Engineer: The target is a UPF0175 family protein from a Chloroflexota bacterium. Its site is mostly helical and includes the C-terminal end.

Target sequence: MIEQWQLNQVVKLSQQQPDLVSRAFDDFFHAHNDLWYAVVVGAYLDREINLGRAAELLGLSRAELQKRFATQGIPLRLGAQDIQDARAELQAIESWRQL

Starting antibody Fv: VH: QVQLQQPGAELVKPGTSMKLSCKASGYTFTDDPMHWVKQRPGQGLEWIGMINPDTGKTKYNENFKSKATLTVDKSSSTAYMQFSSLTSEDSAVYYCVRLLLSIGSSIIALDYWGQGTTLTVSS VL: DIVLTQSPASLAVSLGQRATISCRASESAILSSLNLLHWYQQKPGQPPKLLIFRASILASGIPVRFSGSGSRTDFTLTINPVEADDVATYYCHQLARIPVTFGSGTKLEIK

Modelled complex:
Amino acid sequence: MIEQWQLNQVVKLSQQQPDLVSRAFDDFFHAHNDLWYAVVVGAYLDREINLGRAAELLGLSRAELQKRFATQGIPLRLGAQDIQDARAELQAIESWRQL
Amino acid sequence: QVQLQQPGAELVKPGTSMKLSCKASGYTFTDDPMHWVKQRPGQGLEWIGMINPDTGKTKYNENFKSKATLTVDKSSSTAYMQFSSLTSEDSAVYYCVRLLLSIGSSIIALDYWGQGTTLTVSS
Amino acid sequence: DIVLTQSPASLAVSLGQRATISCRASESAILSSLNLLHWYQQKPGQPPKLLIFRASILASGIPVRFSGSGSRTDFTLTINPVEADDVATYYCHQLARIPVTFGSGTKLEIK
Repeated sequence: MIEQWQLNQVVKLSQQQPDLVSRAFDDFFHAHNDLWYAVVVGAYLDREINLGRAAELLGLSRAELQKRFATQGIPLRLGAQDIQDARAELQAIESWRQL
Repeated sequence: QVQLQQPGAELVKPGTSMKLSCKASGYTFTDDPMHWVKQRPGQGLEWIGMINPDTGKTKYNENFKSKATLTVDKSSSTAYMQFSSLTSEDSAVYYCVRLLLSIGSSIIALDYWGQGTTLTVSS
Repeated sequence: DIVLTQSPASLAVSLGQRATISCRASESAILSSLNLLHWYQQKPGQPPKLLIFRASILASGIPVRFSGSGSRTDFTLTINPVEADDVATYYCHQLARIPVTFGSGTKLEIK
């Protein structure tokens, strides 16, 4: 069981030894992909990150993450940044098609 | 399933012209530009150019403008690269590769590569 | 032209350890606000295989031990943990500007 003092000390260490904590988190979440997915989805549902950022953190395309959310019954939220990202994609595609 | 079929090897003499083929299947040929890439043995990757298979318009790396001509045959879904006057410097593996422009997938990358044609130019 | 500079040219990593490969672009690898910087794996006798597209997105079928990060000019490919199947040469590549360019490659070996 994780205790509050453990979390408090990790937060403190993240300020004192950022590279140590960052590398440890990277190694931990690479070993526990299901937990990483849950953390990212939780942040998305809590509106801490948008769909595009969640997809980026999971190494997925936005389309693939949308498909997974639909299968899992997770609500899709599209903010202003998600719409801008979609427009940017269409513009890049059109730039290459027009050549 | 996407396929880009290239002949495995070609052996030719210096000074000749040669036309390499790349037959596409498993996708709509005219939707995605075709790119060509050169790789000498043990070396890195060099972009030769691209062709829009719908319009036939091309863009070339300046280093290859006088060496290569890109064409397509829409009816056979085949892209071609023709060499002018081959030299030993042209000995390399040549890849055709599609640029996937899939609306909704958001990939926008050279996603599928042919197996490559090993061209050997020797006297 | 956007020149892509990879480092190191080669590295040897023990099985189970982390490998980190750097790619620096001479100009921003942005088209229409997108990072069009991609990573490829190439094993001897095979064509390059798309690993990571748009800096950080895994291609289909690529294991999550591969990850990409960075923006604009500084990009990183991370393999963690390294497995025997990862012995290959890795290239970064940009589609933001013509001519399309590739990094010089990084050869990964198991020590």

Analyst: All structures and binding effects here are computed estimates, untested by experiment. Numbering runs sequentially along each chain, without an antibody scheme. Initially, both chains surround target Trp96, and light-chain Arg54 forms a salt bridge with target Glu89.

Engineer: What do light-chain L31I and S56V do?

Analyst: They are predicted to strengthen binding and become the baseline. Light-chain Val56 rests against target Glu56, which serine only grazed, while light-chain Ile31 loosens contact with target Ala92. Valine's added packing may explain the gain, though neither substitution is isolated.

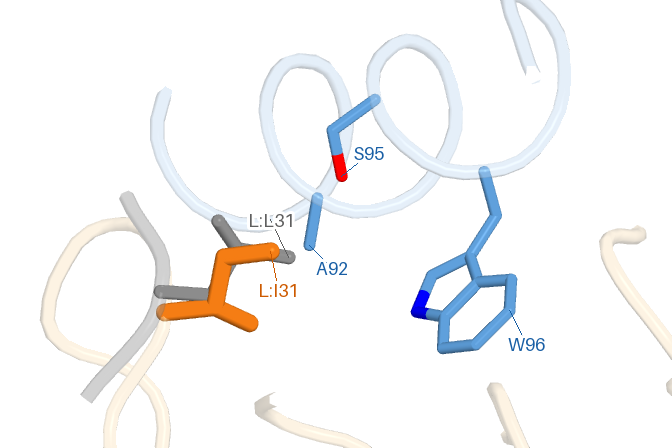
Light-chain L31I near target Ala92, Ser95 and Trp96, with the old side chain gray, the new orange and target residues blue. Throughout, dashed lines are the polar contacts of just the one model drawn; the text goes by what most predictions agree on, which may be fewer bonds.

Engineer: And light-chain L95G with I98Y?

Analyst: Predicted binding weakens sharply, and no reliable pose emerges. Both original residues contact target Trp96, so deleting one side chain and enlarging the other may spoil its pocket.

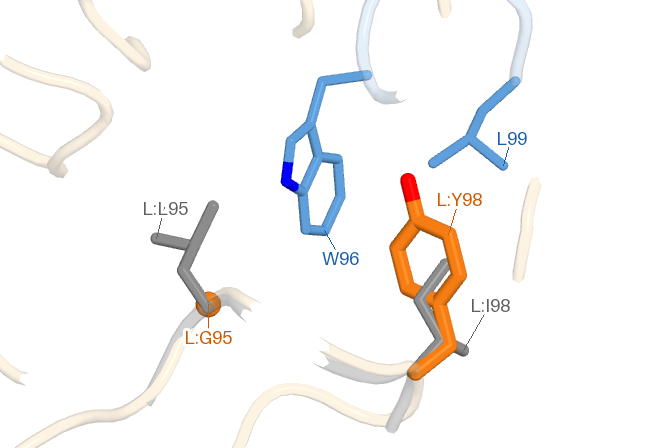
Light-chain L95G and I98Y, overlaid on the earlier pose, near target Trp96 and Leu99.

Engineer: What about heavy-chain L101F with light-chain I31Y and I57N?

Analyst: This round is predicted to weaken binding greatly. In the baseline, heavy-chain Leu101 lies against target Ile93, Trp96 and Arg97, and light-chain Ile57 against the target's Gly59 to Ser61 loop. Aromatic bulk or added polarity may fit poorly, but the new contacts are uncertain.

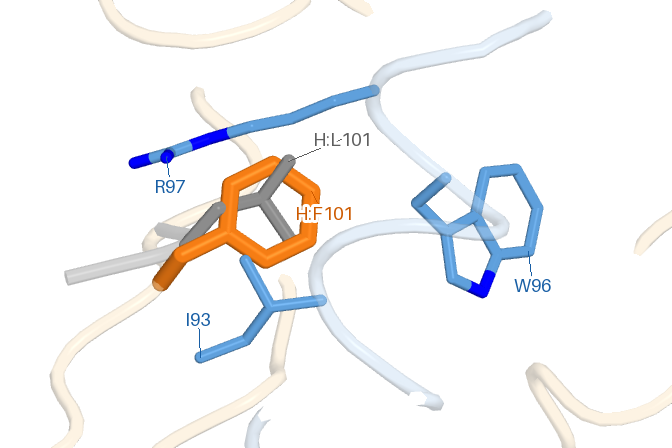
Heavy-chain L101F, overlaid on the earlier pose, near target Ile93, Trp96 and Arg97.

Engineer: How do light-chain L34I and L58R fare?

Analyst: Modeled binding strengthens, and both carry forward. Light-chain Ile34 reaches target Ala92 as well as Ala88 and Glu89. Light-chain Arg58 keeps the backbone hydrogen bond to target Gly59 and adds one to target Leu58's backbone, which a leucine side chain cannot do.

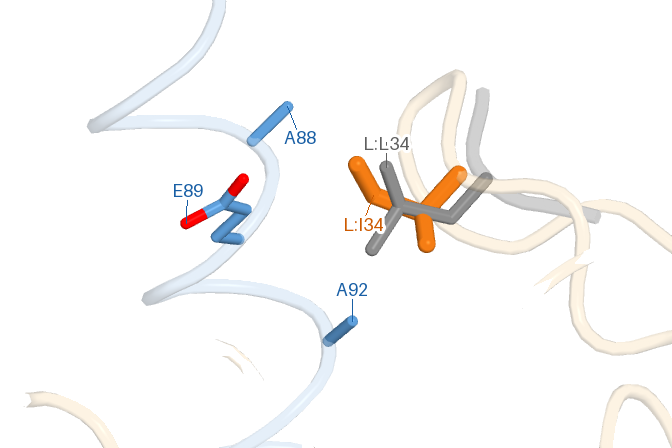
Light-chain L34I beside target Ala88, Glu89 and Ala92.

Engineer: Heavy-chain P33I and L101P with light-chain L36F?

Analyst: Much weaker binding is predicted, with no dependable placement. Heavy-chain Leu101 hydrogen-bonds through its backbone to target Arg97, and proline's constrained ring could distort that arrangement.

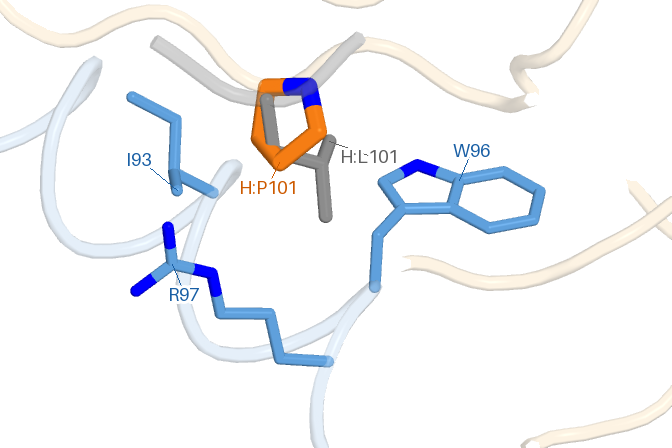
Heavy-chain L101P beside target Ile93, Trp96 and Arg97.

Engineer: What follows from heavy-chain H35N with light-chain S32D and V56S?

Analyst: They are predicted to weaken binding severely, leaving the pose unresolved. Each replaces a contact residue: heavy-chain His35 meets target Trp96, light-chain Ser32 hydrogen-bonds to target Gln91, and light-chain Val56 touches target Glu56. Any could contribute.

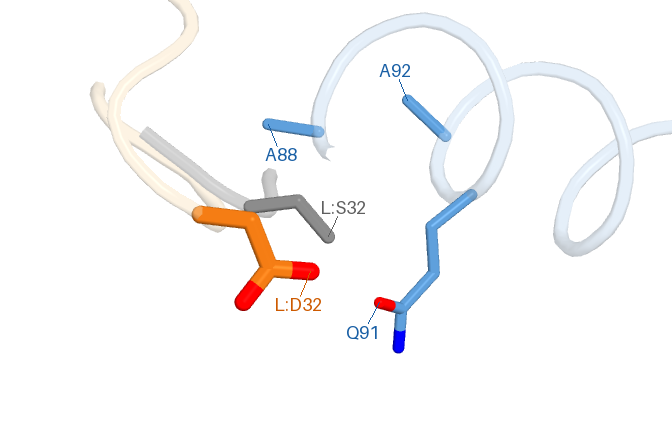
Light-chain S32D near target Ala88, Gln91 and Ala92.

Engineer: And heavy-chain H35Y and L101I with light-chain V56P?

Analyst: Predicted binding falls steeply, without a trustworthy pose. Both heavy-chain positions border target Trp96, where altered shapes may fit badly, and proline may bend the light-chain loop.

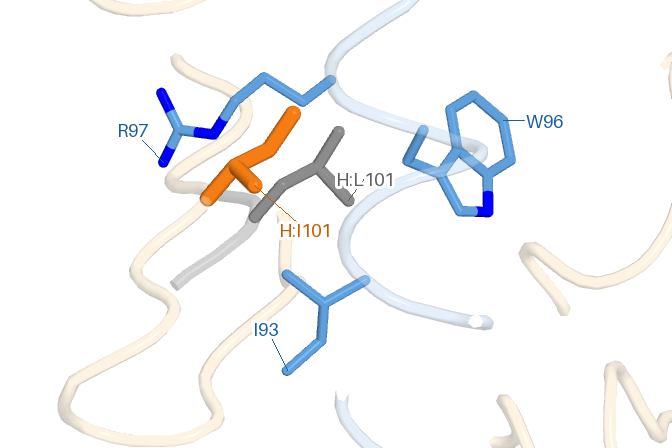
Heavy-chain L101I near target Ile93, Trp96 and Arg97.

Engineer: What if heavy-chain H35Y comes with heavy-chain S105H?

Analyst: That pair is predicted to weaken binding. Heavy-chain Tyr35 still meets target Trp96, and heavy-chain His105 only skims target Ser61. Light-chain Ile31 and Ile34 lose their packing against target Ala92, suggesting that the helix sits differently.

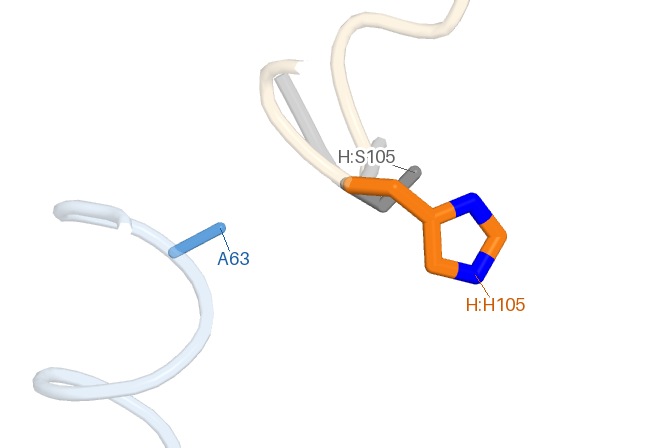
Heavy-chain S105H near target Ala63.

Engineer: Heavy-chain S102T and G104R with light-chain S32G?

Analyst: Predicted binding is essentially unchanged, so the baseline stays. Both heavy-chain positions remain peripheral. Light-chain Gly32 gives up the hydrogen bond to target Gln91, perhaps offset by new packing between heavy-chain Ser106 and target Glu89.

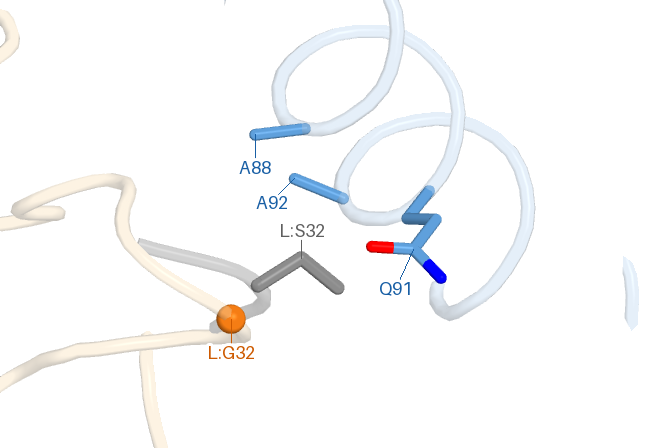
Light-chain S32G beside target Ala88, Gln91 and Ala92.

Engineer: How about heavy-chain L101R and S102V with light-chain I34M?

Analyst: Binding is expected to weaken drastically, and no pose is convincing. Arginine would replace hydrophobic packing with positive charge beside target Arg97, a plausible cause, though the other substitutions may matter.

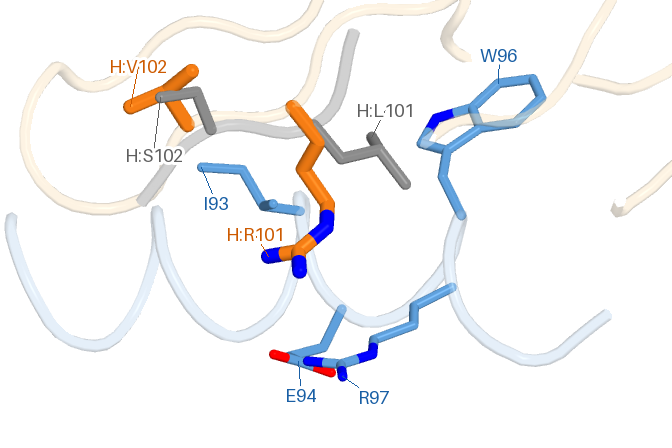
Heavy-chain L101R and S102V near target Ile93, Glu94, Trp96 and Arg97.

Engineer: And heavy-chain N52R with light-chain I34V?

Analyst: Together they are predicted to strengthen binding, giving a new baseline. Heavy-chain Arg52 bonds to target Arg97's backbone as asparagine did, and light-chain Val34 keeps isoleucine's partners. Heavy-chain Met50 loses its packing against target Leu99. These contacts leave the gain unexplained.

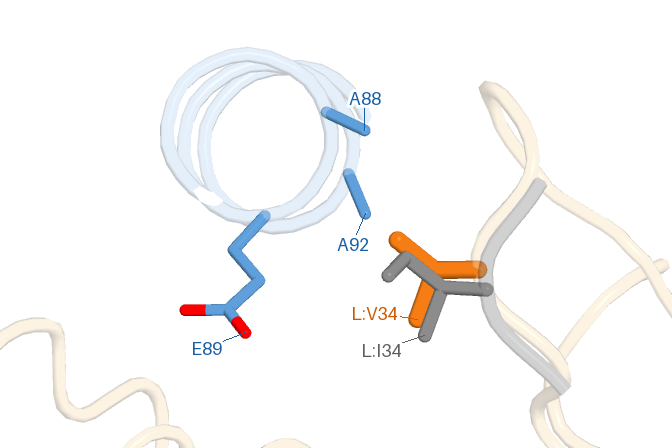
Light-chain I34V beside target Ala88, Glu89 and Ala92.

Engineer: What about heavy-chain S106Y with light-chain L36F and L95I?

Analyst: The prediction is weaker binding. Heavy-chain Tyr106 trades a hydrogen bond to target Glu89 for packing against target Glu89 and Leu90. Target Trp96 loses its hydrogen bond to the backbone of light-chain residue 95, plus contact with heavy-chain His35 and light-chain Val100. Those losses probably outweigh the added packing.

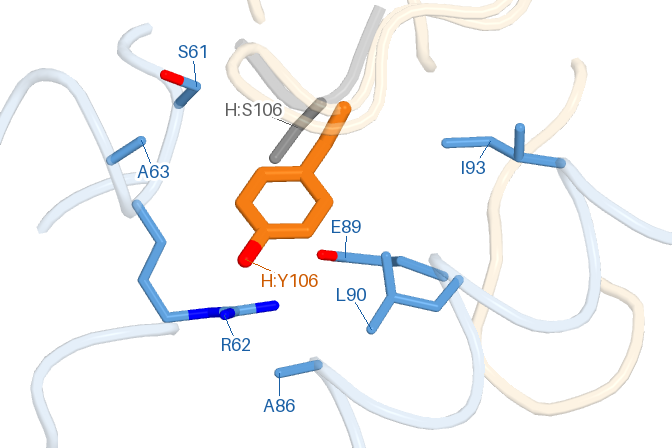
Heavy-chain S106Y near target Glu89, Leu90 and Ile93.

Engineer: Heavy-chain I103Y with light-chain R54F?

Analyst: Modeled binding weakens greatly, with no credible pose. Phenylalanine cannot preserve the salt bridge to target Glu89, and tyrosine may crowd target Leu90 and Ile93, where isoleucine sat. Their effects cannot be separated.

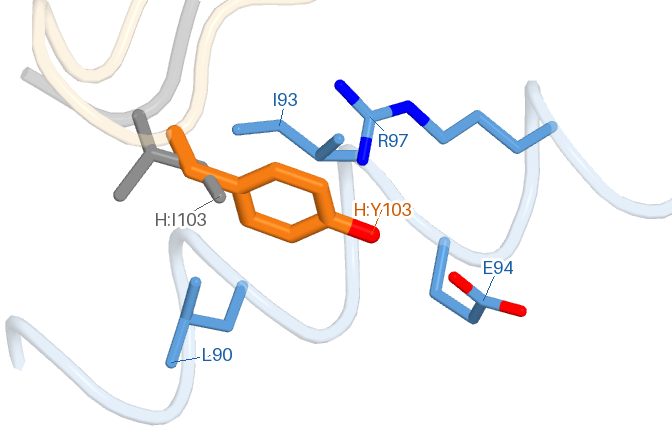
Heavy-chain I103Y, overlaid on the earlier pose, near target Leu90, Ile93 and Arg97.

Engineer: What happens with heavy-chain S105T and light-chain R58L?

Analyst: They are predicted to weaken binding. Threonine, like serine, only brushes target Ser61, while removing arginine costs the hydrogen bond to target Leu58's backbone, the likelier cause. Light-chain Ser67 also loses its bond to target His30.

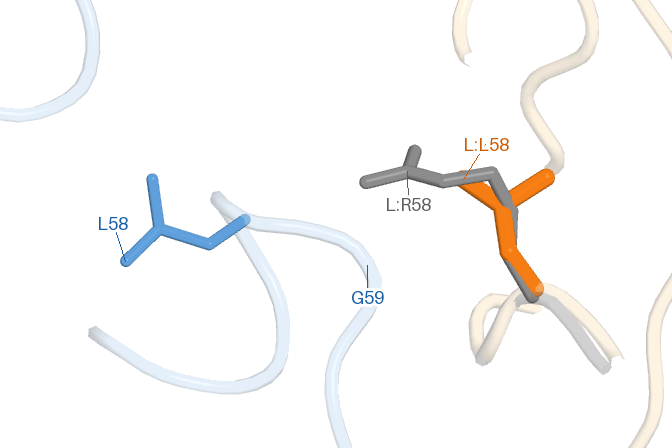
Light-chain R58L beside target Leu58 and Gly59.

Engineer: And heavy-chain S105Y with light-chain I31M and I57V?

Analyst: Predicted binding strengthens, and all three join the baseline. Heavy-chain Tyr105 now leans on target Ala63, and light-chain Met31 reaches target Trp96 as well as Ala92. Light-chain Val57 retains contact with target Leu60 and Ser61. The two longer side chains may fill unused space.

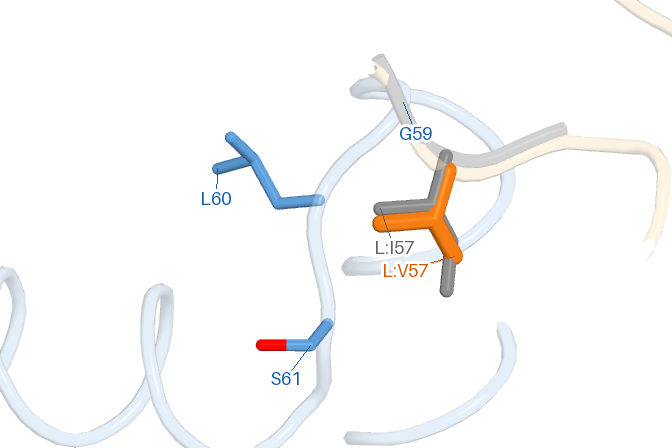
Light-chain I57V beside target Gly59, Leu60 and Ser61.

Engineer: How about heavy-chain I103S with light-chain I98L?

Analyst: Computed binding stays about level, so neither is kept. Heavy-chain Ser103 abandons target Leu90, Ile93 and Arg97, while light-chain Leu98 keeps target Trp96 and gains target Leu99. The effects may cancel.

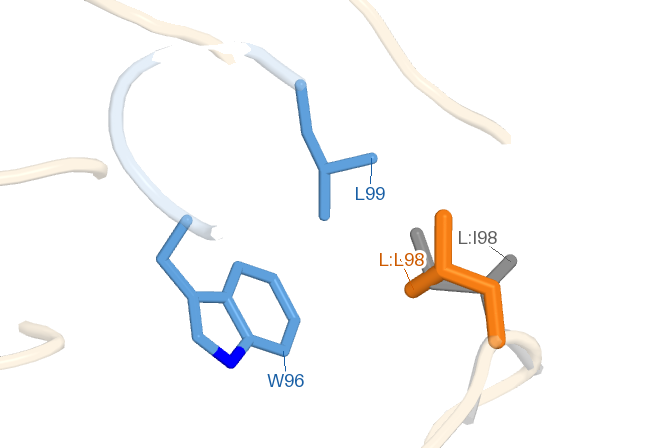
Light-chain I98L near target Trp96 and Leu99.

Engineer: Which design is best overall?

Analyst: The round fifteen baseline, carrying heavy-chain N52R and S105Y with light-chain L31M, L34V, S56V, I57V and L58R. It is predicted to bind far more strongly than the start, with moderate confidence in its interface.

Final sequence: VH: QVQLQQPGAELVKPGTSMKLSCKASGYTFTDDPMHWVKQRPGQGLEWIGMIRPDTGKTKYNENFKSKATLTVDKSSSTAYMQFSSLTSEDSAVYYCVRLLLSIGYSIIALDYWGQGTTLTVSS VL: DIVLTQSPASLAVSLGQRATISCRASESAIMSSVNLLHWYQQKPGQPPKLLIFRAVVRASGIPVRFSGSGSRTDFTLTINPVEADDVATYYCHQLARIPVTFGSGTKLEIK

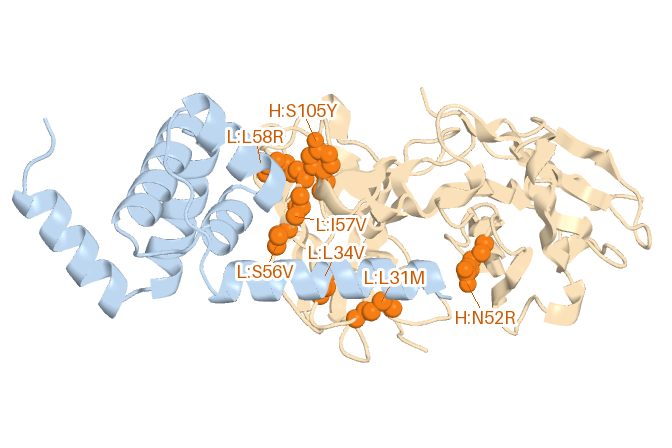
The final complex, with the target pale blue, the binder pale orange and side chains that differ from the start as orange spheres.

Engineer: What does this target want from a binder?

Analyst: The predictions favor a largely hydrophobic pocket around target Trp96, built from heavy-chain His35, Met50, Leu99 and Leu101 and light-chain Met31, Leu95, Ile98 and Val100. They also favor polar partners for target Glu89: positively charged light-chain Arg54 and the small hydroxyl-bearing heavy-chain Ser106.

Around these, the preferred design uses heavy-chain Arg52 and light-chain Arg58 to hydrogen-bond to the target backbone, compact valines at light-chain 34, 56 and 57 for packing, and heavy-chain Tyr105 to reach target Ala63.

The predictions argue against replacing heavy-chain Leu101 or His35 or light-chain Leu95, and against surrendering the polar bonds to target Glu89 or Leu58. Because every round combines substitutions, each preference at a single position remains an inference.